Our target is a bacterial 4-carboxymuconolactone decarboxylase, with this sequence: MDRIEAGRQVLRELMGEAFLEARDATRNDFNAAVQDYADDVCFGTVWSRPGIDRKTRSILNIAMLTALGRPNQLRSHIEGAINNGCTKDELREILLHTAVYAGLPAAVDAFRVAEEILRKKEML

Our starting binder is a nanobody: QVQLVESGGGVVQAGGSLRLSCAASGSLRNLIAEAWYRQAPGNVRRLVAAINSRDGSLNYEDSVRGRFTISRDNAENTVSLQMNSLKPEDTAIYYCNVIQRDEDTGRPKSSWGQGTQVTVSS

Folding the sequences together gives this model.
């Protein structure tokens, strides 16, 4: 399996088939390079390394995306983290830790995103 | 829930044409894209053509570019795929696909039709 296909498989397992379908349907000559970069480098290379597990990688992304104010990506990685064994209590601790270093307003927004997902999954 | 019904499939000789139609019922709120996919025996389902709902731009698989045309009829709430210059390699089950943003999660969600068989004989 080449890196792009391996990356697409990782992305499918993290964000779901419909996410890939939306990317494919809206792909054009301008955005093709960033889609390929994500599949090749992000998911096909970095996420595919064995040094830390996917749960840990999702935790890192939750913290960074909270700090960067990226709620759409945050939703996907919270869902991915839960699917890889992150519990409600762990998610609370991750967001509280992030609040200390990223600031309260970002963390409050991230808590709202997490609550939406937890309710949908009947964990709240 | 959106329900999708495909029609227009069949058997045609190489070089011929077919027009597939997809009727959508239900709410098309927060539409991201409308598309046709196909699946040949033993293969994964792959994108054939799509309409981006934000700007109307079209995306085609390289092997069908210039031969297939995707279009939308807003009055009839249908998406069509005009297939010209058909080749045996185009033989597959063709699926209508609608992608919407889920209001609750913000994530994409897909709705699929049952599929319609297209068979192109040599």
């Amino acid at each position: 399996m080449d890196r792009i296909e391996a990356g697409r498989q990782v992305l499918r397992e993290l964000m779901g088939e419909a996410f890939l379908e939306a990317r494919d349907a809206t792909r054009n000559d301008f955005n093709a390079a960033v889609q390929d970069y994500a599949d090749d480098v992000c998911f096909g290379t970095v996420w595919s390394r064995p040094g830390i597990d996917r749960k840990t990688r999702s935790i890192l992304n939750i913290a960074m995306l909270t700090a960067l104010g990226r709620p759409n990506q945050l939703r996907s990685h919270i869902e991915g983290a839960i699917n890889n064994g992150c519990t409600k209590d762990e998610l609370r601790e991750i967001l509280l830790h992030t609040a200390v270093y990223a600031g309260l307003p970002a963390a409050v927004d991230a808590f709202r995103v997490a609550e939406e997902i937890l309710r949908k999954k009947e964990m709240l | 829930q959106v329900q999708l019904v495909e029609s227009g499939g069949g058997v045609v000789q190489a070089g011929g044409s077919l027009r597939l139609s997809c009727a959508a019922s239900g709410s098309l709120r927060n539409l991201i894209a409308e598309a046709w996919y196909r699946q040949a025996p033993g293969n994964v389902r792959r994108l054939v053509a799509a309409i981006n709902s934000r700007d109307g731009s079209l995306n085609y698989e390289d092997s069908v570019r210039g031969r297939f045309t995707i279009s939308r009829d807003n009055a009839e709430n249908t998406v069509s795929l005009q297939m010209n210059s058909l080749k045996p390699e185009d033989t597959a089950i063709y699926y209508c696909n609608v992608i919407q943003r889920d209001e609750d999660t913000g994530r994409p969600k897909s709705s699929w039709g049952q599929g319609t068989q297209v068979t192109v004989s040599s």

Every structure and binding outcome here is computed, and nothing has been measured. Residues are numbered sequentially along each chain, without an antibody numbering scheme.

The site is largely helical. The nanobody's CDR2, CDR3 and framework meet the target's stretch from Met15 to Thr26, while CDR3 also reaches target Arg75, Ser76, Glu79 and Lys120. Each candidate carries substitutions in the best binder so far, which we call the reference.

We begin with T105D/G106Y/P108R/S110I, which greatly hurts predicted binding. In the reference, binder Thr105 hydrogen-bonds through its backbone to target Arg75, binder Pro108 rests on target Ala18 and Ala22, and binder Ser110 hydrogen-bonds to target Glu21. The candidate has no reliable pose, so we cannot assign blame, though arginine seems ill suited to an alanine surface.

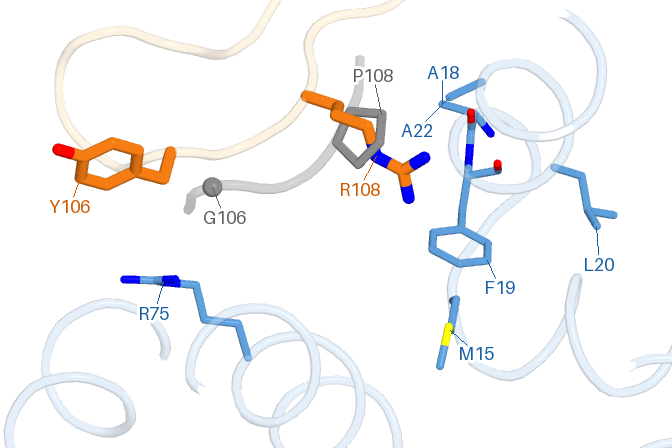
P108R and G106Y are laid onto the reference pose near target Ala18, Ala22 and Arg75, with old side chains gray, new ones orange and target residues blue. These views use one predicted model apiece and draw its polar contacts as dashes; the discussion ignores those that don't recur across predictions.

The I99M/D104V variant is predicted to engage the target less strongly than the reference does. Binder Ile99 normally lies against target Glu21 and Ala22, and binder Asp104 forms a salt bridge with target Lys120. Valine cannot keep that bridge, but the new complex is uncertain and either substitution could be responsible.

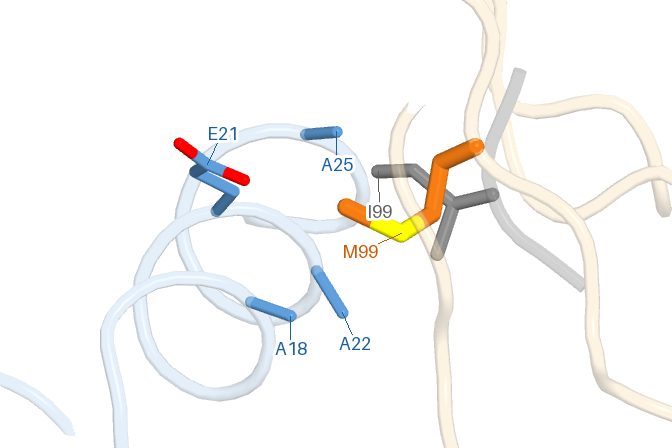
I99M is shown with target Glu21, Ala22 and Ala25.

The T105V/G106S variant is expected to bind about as well as the reference, which stays. Binder Val105 loses threonine's backbone hydrogen bond to target Arg75 and only grazes target Lys120, while binder Ser106 sits more closely against that arginine than glycine does. Loss and gain may cancel.

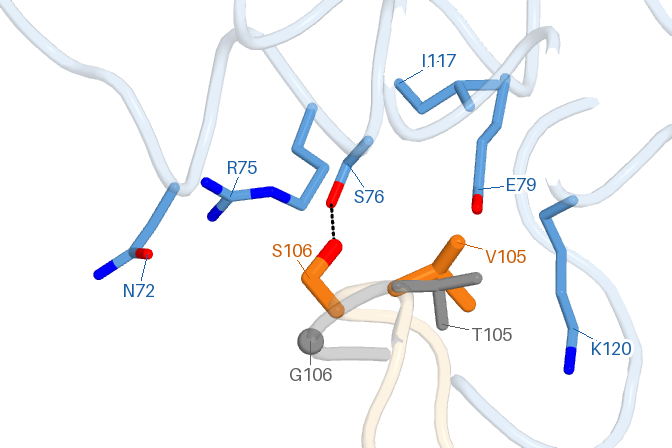
T105V and G106S appear beside target Arg75, Glu79 and Lys120.

Computed binding strength for G106R/R107M seems higher than for the reference. Binder Arg106 lies along target Arg75, despite their like charges, and forms a salt bridge with target Glu116. Binder Met107 gives up arginine's hydrogen bonds to target Met15 and Ser76 and its salt bridge with target Glu79, but nestles against the latter two residues. The new contacts apparently outweigh the losses, and we carry both substitutions forward.

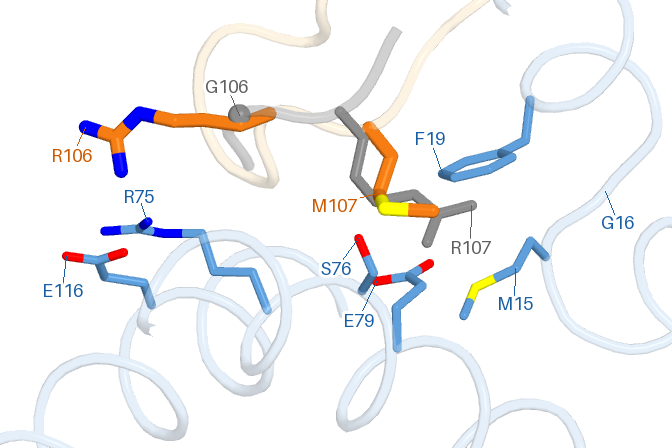
G106R and R107M are drawn with target Arg75, Ser76, Glu79 and Glu116.

Relative to this new reference, I99M alone seems to disfavor complex formation in the prediction. Binder Met99 still meets target Glu21 and Ala22 and adds target Ala25, while binder Ile32 gains target Ala22. Those contacts don't explain the decline; perhaps the stiffer, branched isoleucine fits better.

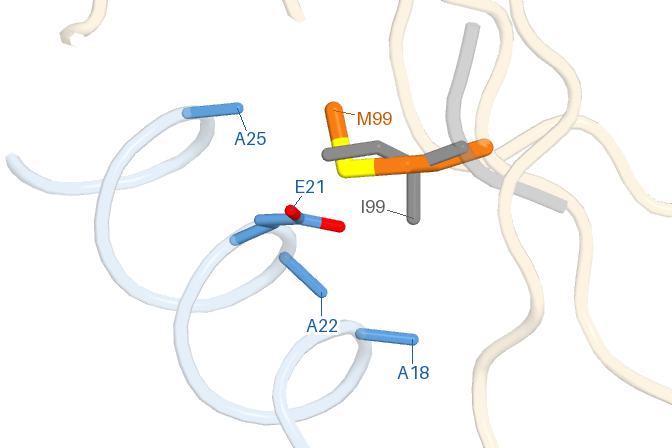
I99M is seen among target Ala18, Glu21, Ala22 and Ala25.

We evaluate N52D/K109R, which neither helps nor hurts modelled binding, and we keep the reference. Binder Asp52 leans on target Thr26 just as the similarly shaped asparagine does, and binder Arg109, like lysine, only brushes target Ala18.

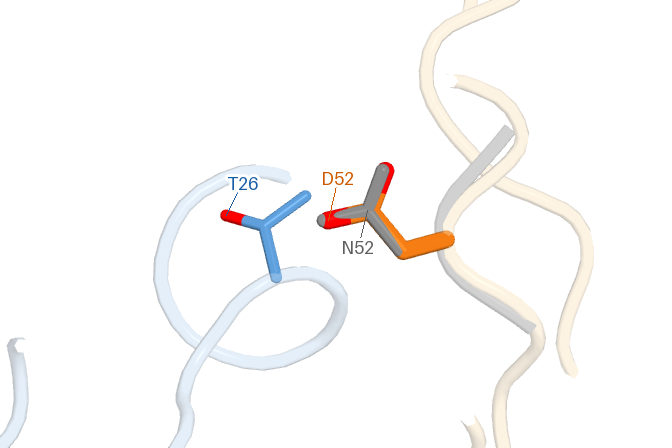
N52D is shown beside target Thr26.

The R106V/M107V/P108G/S110A variant is predicted to engage the target far less strongly. Consecutive CDR3 side chains all shrink, removing the groups that bond to target Glu116 and Glu21 and trimming those that cover target Ser76 and Phe19. Glycine may also loosen the loop, but we have no dependable pose to check.

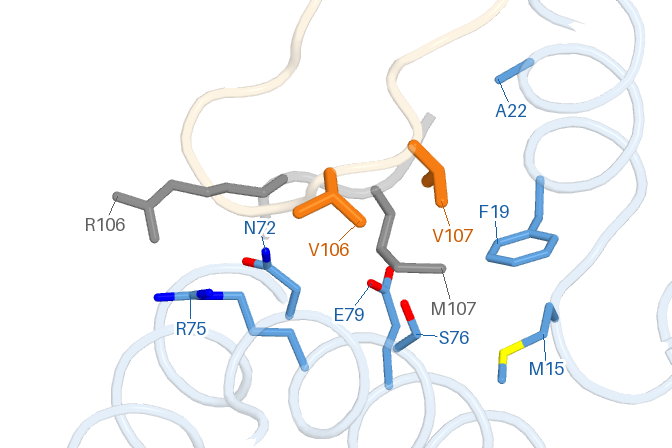
R106V and M107V appear with target Arg75, Ser76 and Glu79.

The N52L/R106W/P108F/S110Y variant is expected to bind much worse. Aromatic rings replace the binder's arginine at target Glu116, its proline at target Phe19 and its serine at target Glu21, while leucine replaces its asparagine at target Thr26. Crowding is plausible, though no convincing arrangement emerges.

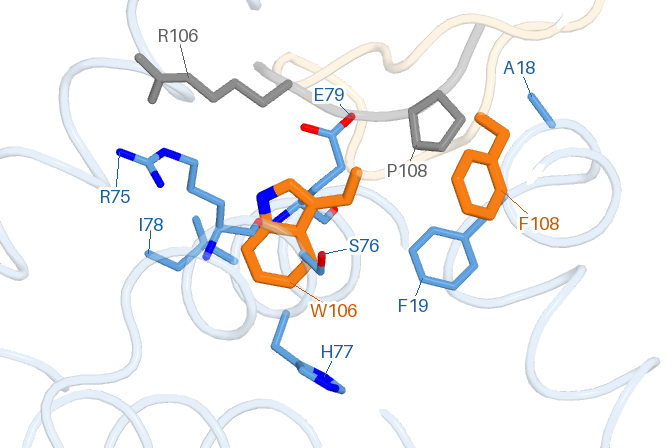
R106W and P108F are overlaid on the reference pose near target Ala18, Phe19 and Arg75.

Predicted binding strength for N52D/R54A/D104V/K109R seems higher than for the reference, and the whole set carries forward. Binder Val104 trades the salt bridge with target Lys120 for packing against target Glu116 and Lys120, plus a backbone hydrogen bond to target Arg75. Binder Arg106 also no longer holds its charge close to that arginine.

N52D/K109R makes no difference by itself and again leaves its contacts unchanged, and binder position 54 has no lasting contact before or after. Valine against the carbon stems of charged residues is therefore an appealing explanation, but we cannot separate it from R54A.

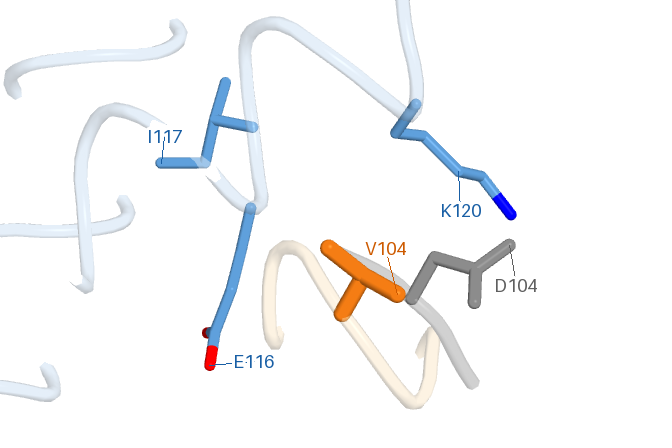
D104V is drawn with target Glu116, Ile117 and Lys120.

Against the updated reference, D52Q/D102G/T105E/S110R seems to strongly disfavor the modelled complex. Binder Asp102's salt bridge with target Lys120 is removed, and binder Thr105, which rests on target Glu79 and Ile117, becomes an acid. Repulsion from that glutamate could contribute, although the candidate cannot be placed with confidence.

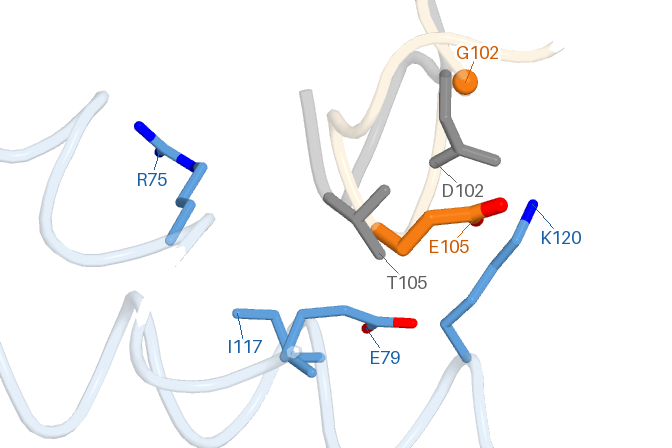
T105E and D102G are laid onto the reference pose beside target Glu79, Ile117 and Lys120.

Next we evaluate T105W/M107Y, which severely hurts predicted binding. In the reference, binder Met107 fits among target Met15, Phe19, Ser76 and Glu79, with the binder's compact Thr105 nearby. Rigid rings may not fit these spaces, though the resulting geometry is unresolved.

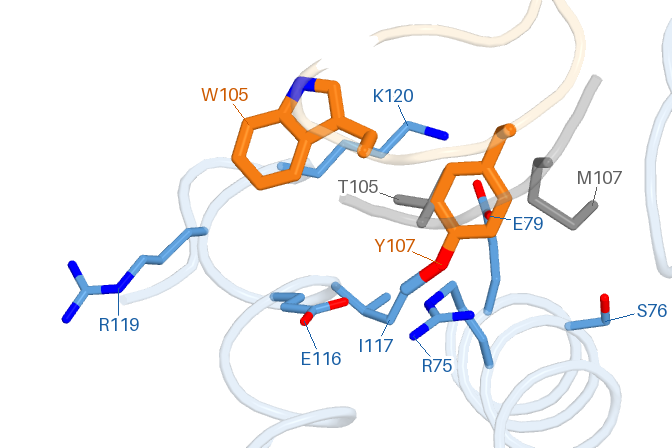
T105W and M107Y appear with target Ser76, Glu79 and Ile117.

The T105Y variant engages the target far less strongly in the prediction. Binder Tyr105 keeps target Ile117, meets target Lys120 and hydrogen-bonds to the backbone of target Lys121, but leaves target Glu79. Meanwhile, binder Val104 loses target Glu116, binder Met107 loses target Phe19 and Glu79, and binder Arg106 again nears the charge of target Arg75. The ring apparently makes its contacts at its neighbors' expense.

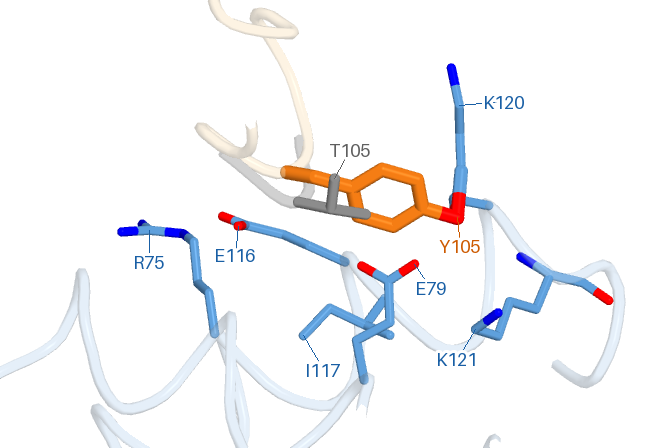
T105Y is shown with target Glu79, Ile117, Lys120 and Lys121.

The P108L variant is predicted to bind much worse. Binder Leu108 retains target Ala18 and Phe19 but loses target Ala22. Further along, binder Val104 leaves target Glu116 and Lys120, and binder Met107 exchanges target Met15 for target Lys120. This suggests that proline's constrained backbone positions the surrounding loop.

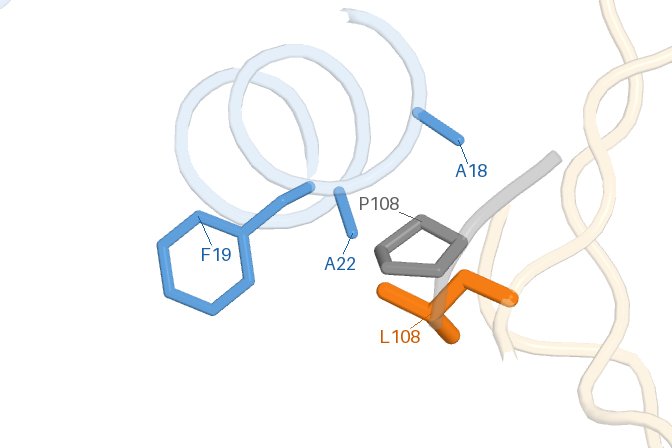
P108L is seen beside target Ala18, Phe19 and Ala22.

Computed binding strength for I32L/D52E/N59G/P108Y seems far lower than for the reference. Besides replacing the proline, this alters the side chains against target Ala22 and Thr26 and removes binder Asn59, which hydrogen-bonds to the backbone of target Asp24. Without a trustworthy pose, the effects stay entangled.

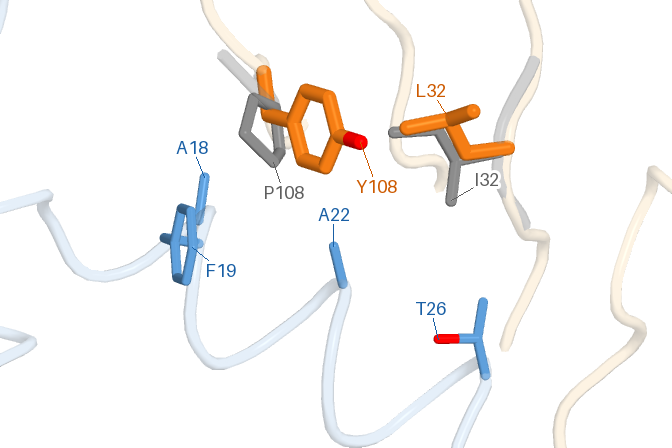
P108Y and I32L are overlaid on the reference pose with target Phe19, Ala22 and Thr26.

Relative to the reference, A33R/D52Q/P108T/R109V seems to heavily disfavor predicted complex formation. Binder Ala33, which just skims target Ala25, becomes long and charged, and the proline against target Ala18, Phe19 and Ala22 disappears again. Either could matter, but the new contacts cannot be established.

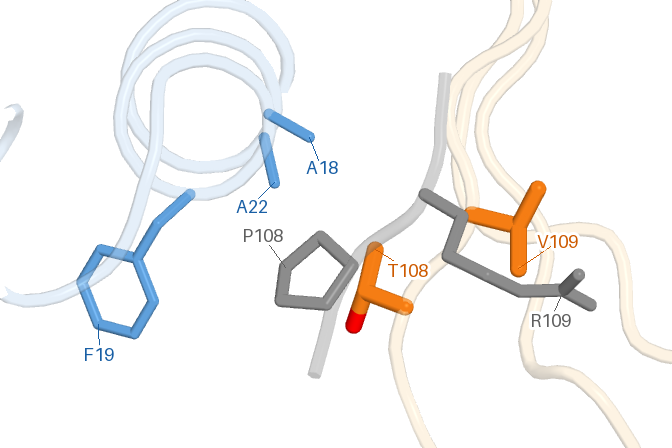
P108T and R109V are laid onto the reference pose near target Ala18, Phe19 and Ala22.

We evaluate Q100K, which helps predicted binding and joins the reference. Neither glutamine nor lysine here keeps steady contact with the target. Yet binder Thr105 gains backbone hydrogen bonding with target Ser76, while binder Met107 loses target Phe19. The benefit is presumably indirect, perhaps through the shape of CDR3.

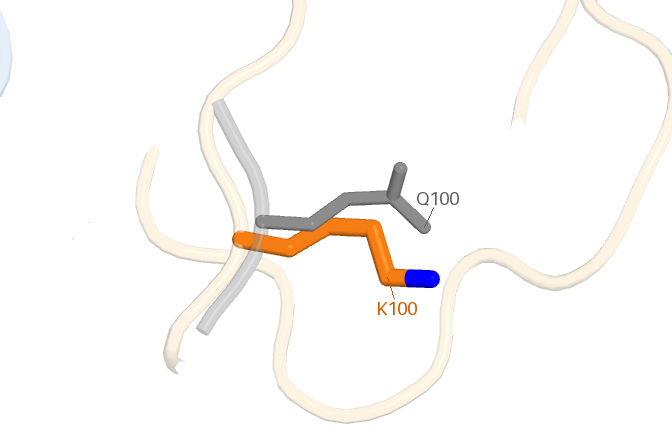
Q100K is shown with no target residue close enough to draw.

The D102P/P108V variant is expected to engage the target far less strongly than the reference does. It removes binder Asp102's salt bridge with target Lys120 and the proline lying on target Ala18, Phe19 and Ala22. Relocating a proline could reshape the loop, though no credible pose confirms this.

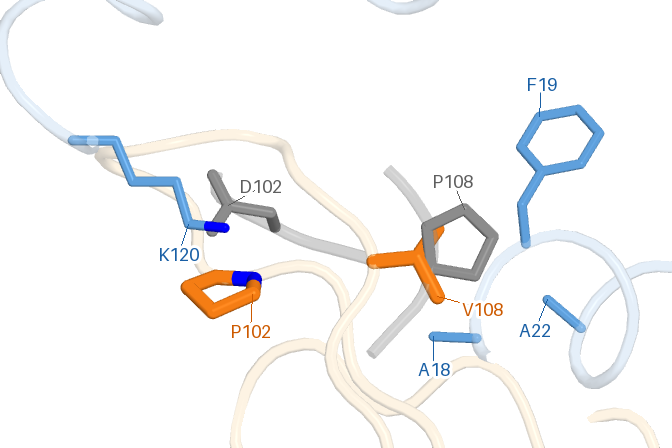
D102P and P108V appear with target Ala18, Phe19, Ala22 and Lys120.

Our best design therefore carries N52D/R54A/Q100K/D104V/G106R/R107M/K109R: QVQLVESGGGVVQAGGSLRLSCAASGSLRNLIAEAWYRQAPGNVRRLVAAIDSADGSLNYEDSVRGRFTISRDNAENTVSLQMNSLKPEDTAIYYCNVIKRDEVTRMPRSSWGQGTQVTVSS

It is predicted to bind far better than the start, with moderate confidence in its interface.

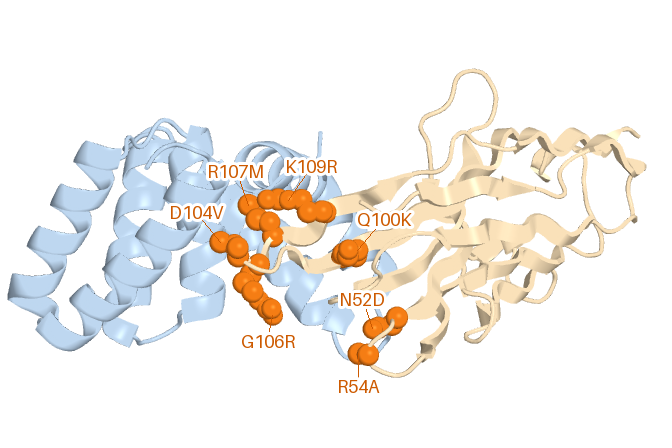
The whole complex shows the target in pale blue and the binder in pale orange, with substituted side chains as orange spheres.

So what does this target want? Along its Ala18 to Thr26 stretch, the predictions favor compact packing from binder Ile99 and Pro108. The best design also keeps hydrogen bonds from binder Ser110 to target Glu21 and from binder Asn59 to target Asp24, supported by packing from binder Ile32, Leu47, Ala50, Asp52 and Trp112, although none of these is tested alone.

Across the rest of the site, the favored combination puts acidic binder Asp102 at target Lys120, hydrophobic binder Val104 against target Glu116 and Ile117, and the binder's small, polar Thr105 and flexible Met107 at target Ser76 and Glu79. Binder Arg106 ends up against target Asn72 and Arg75, without its earlier salt bridge, while binder Arg109 pairs with target Glu79. Binder Lys100 appears to help from outside the interface.

The predictions disfavor methionine at binder position 99, tyrosine at 105 and leucine at 108, and every candidate that replaces Pro108 fares far worse. Above all, they favor substitutions that let the rest of CDR3 stay seated, since a side chain can gain contacts of its own while the design as a whole loses ground.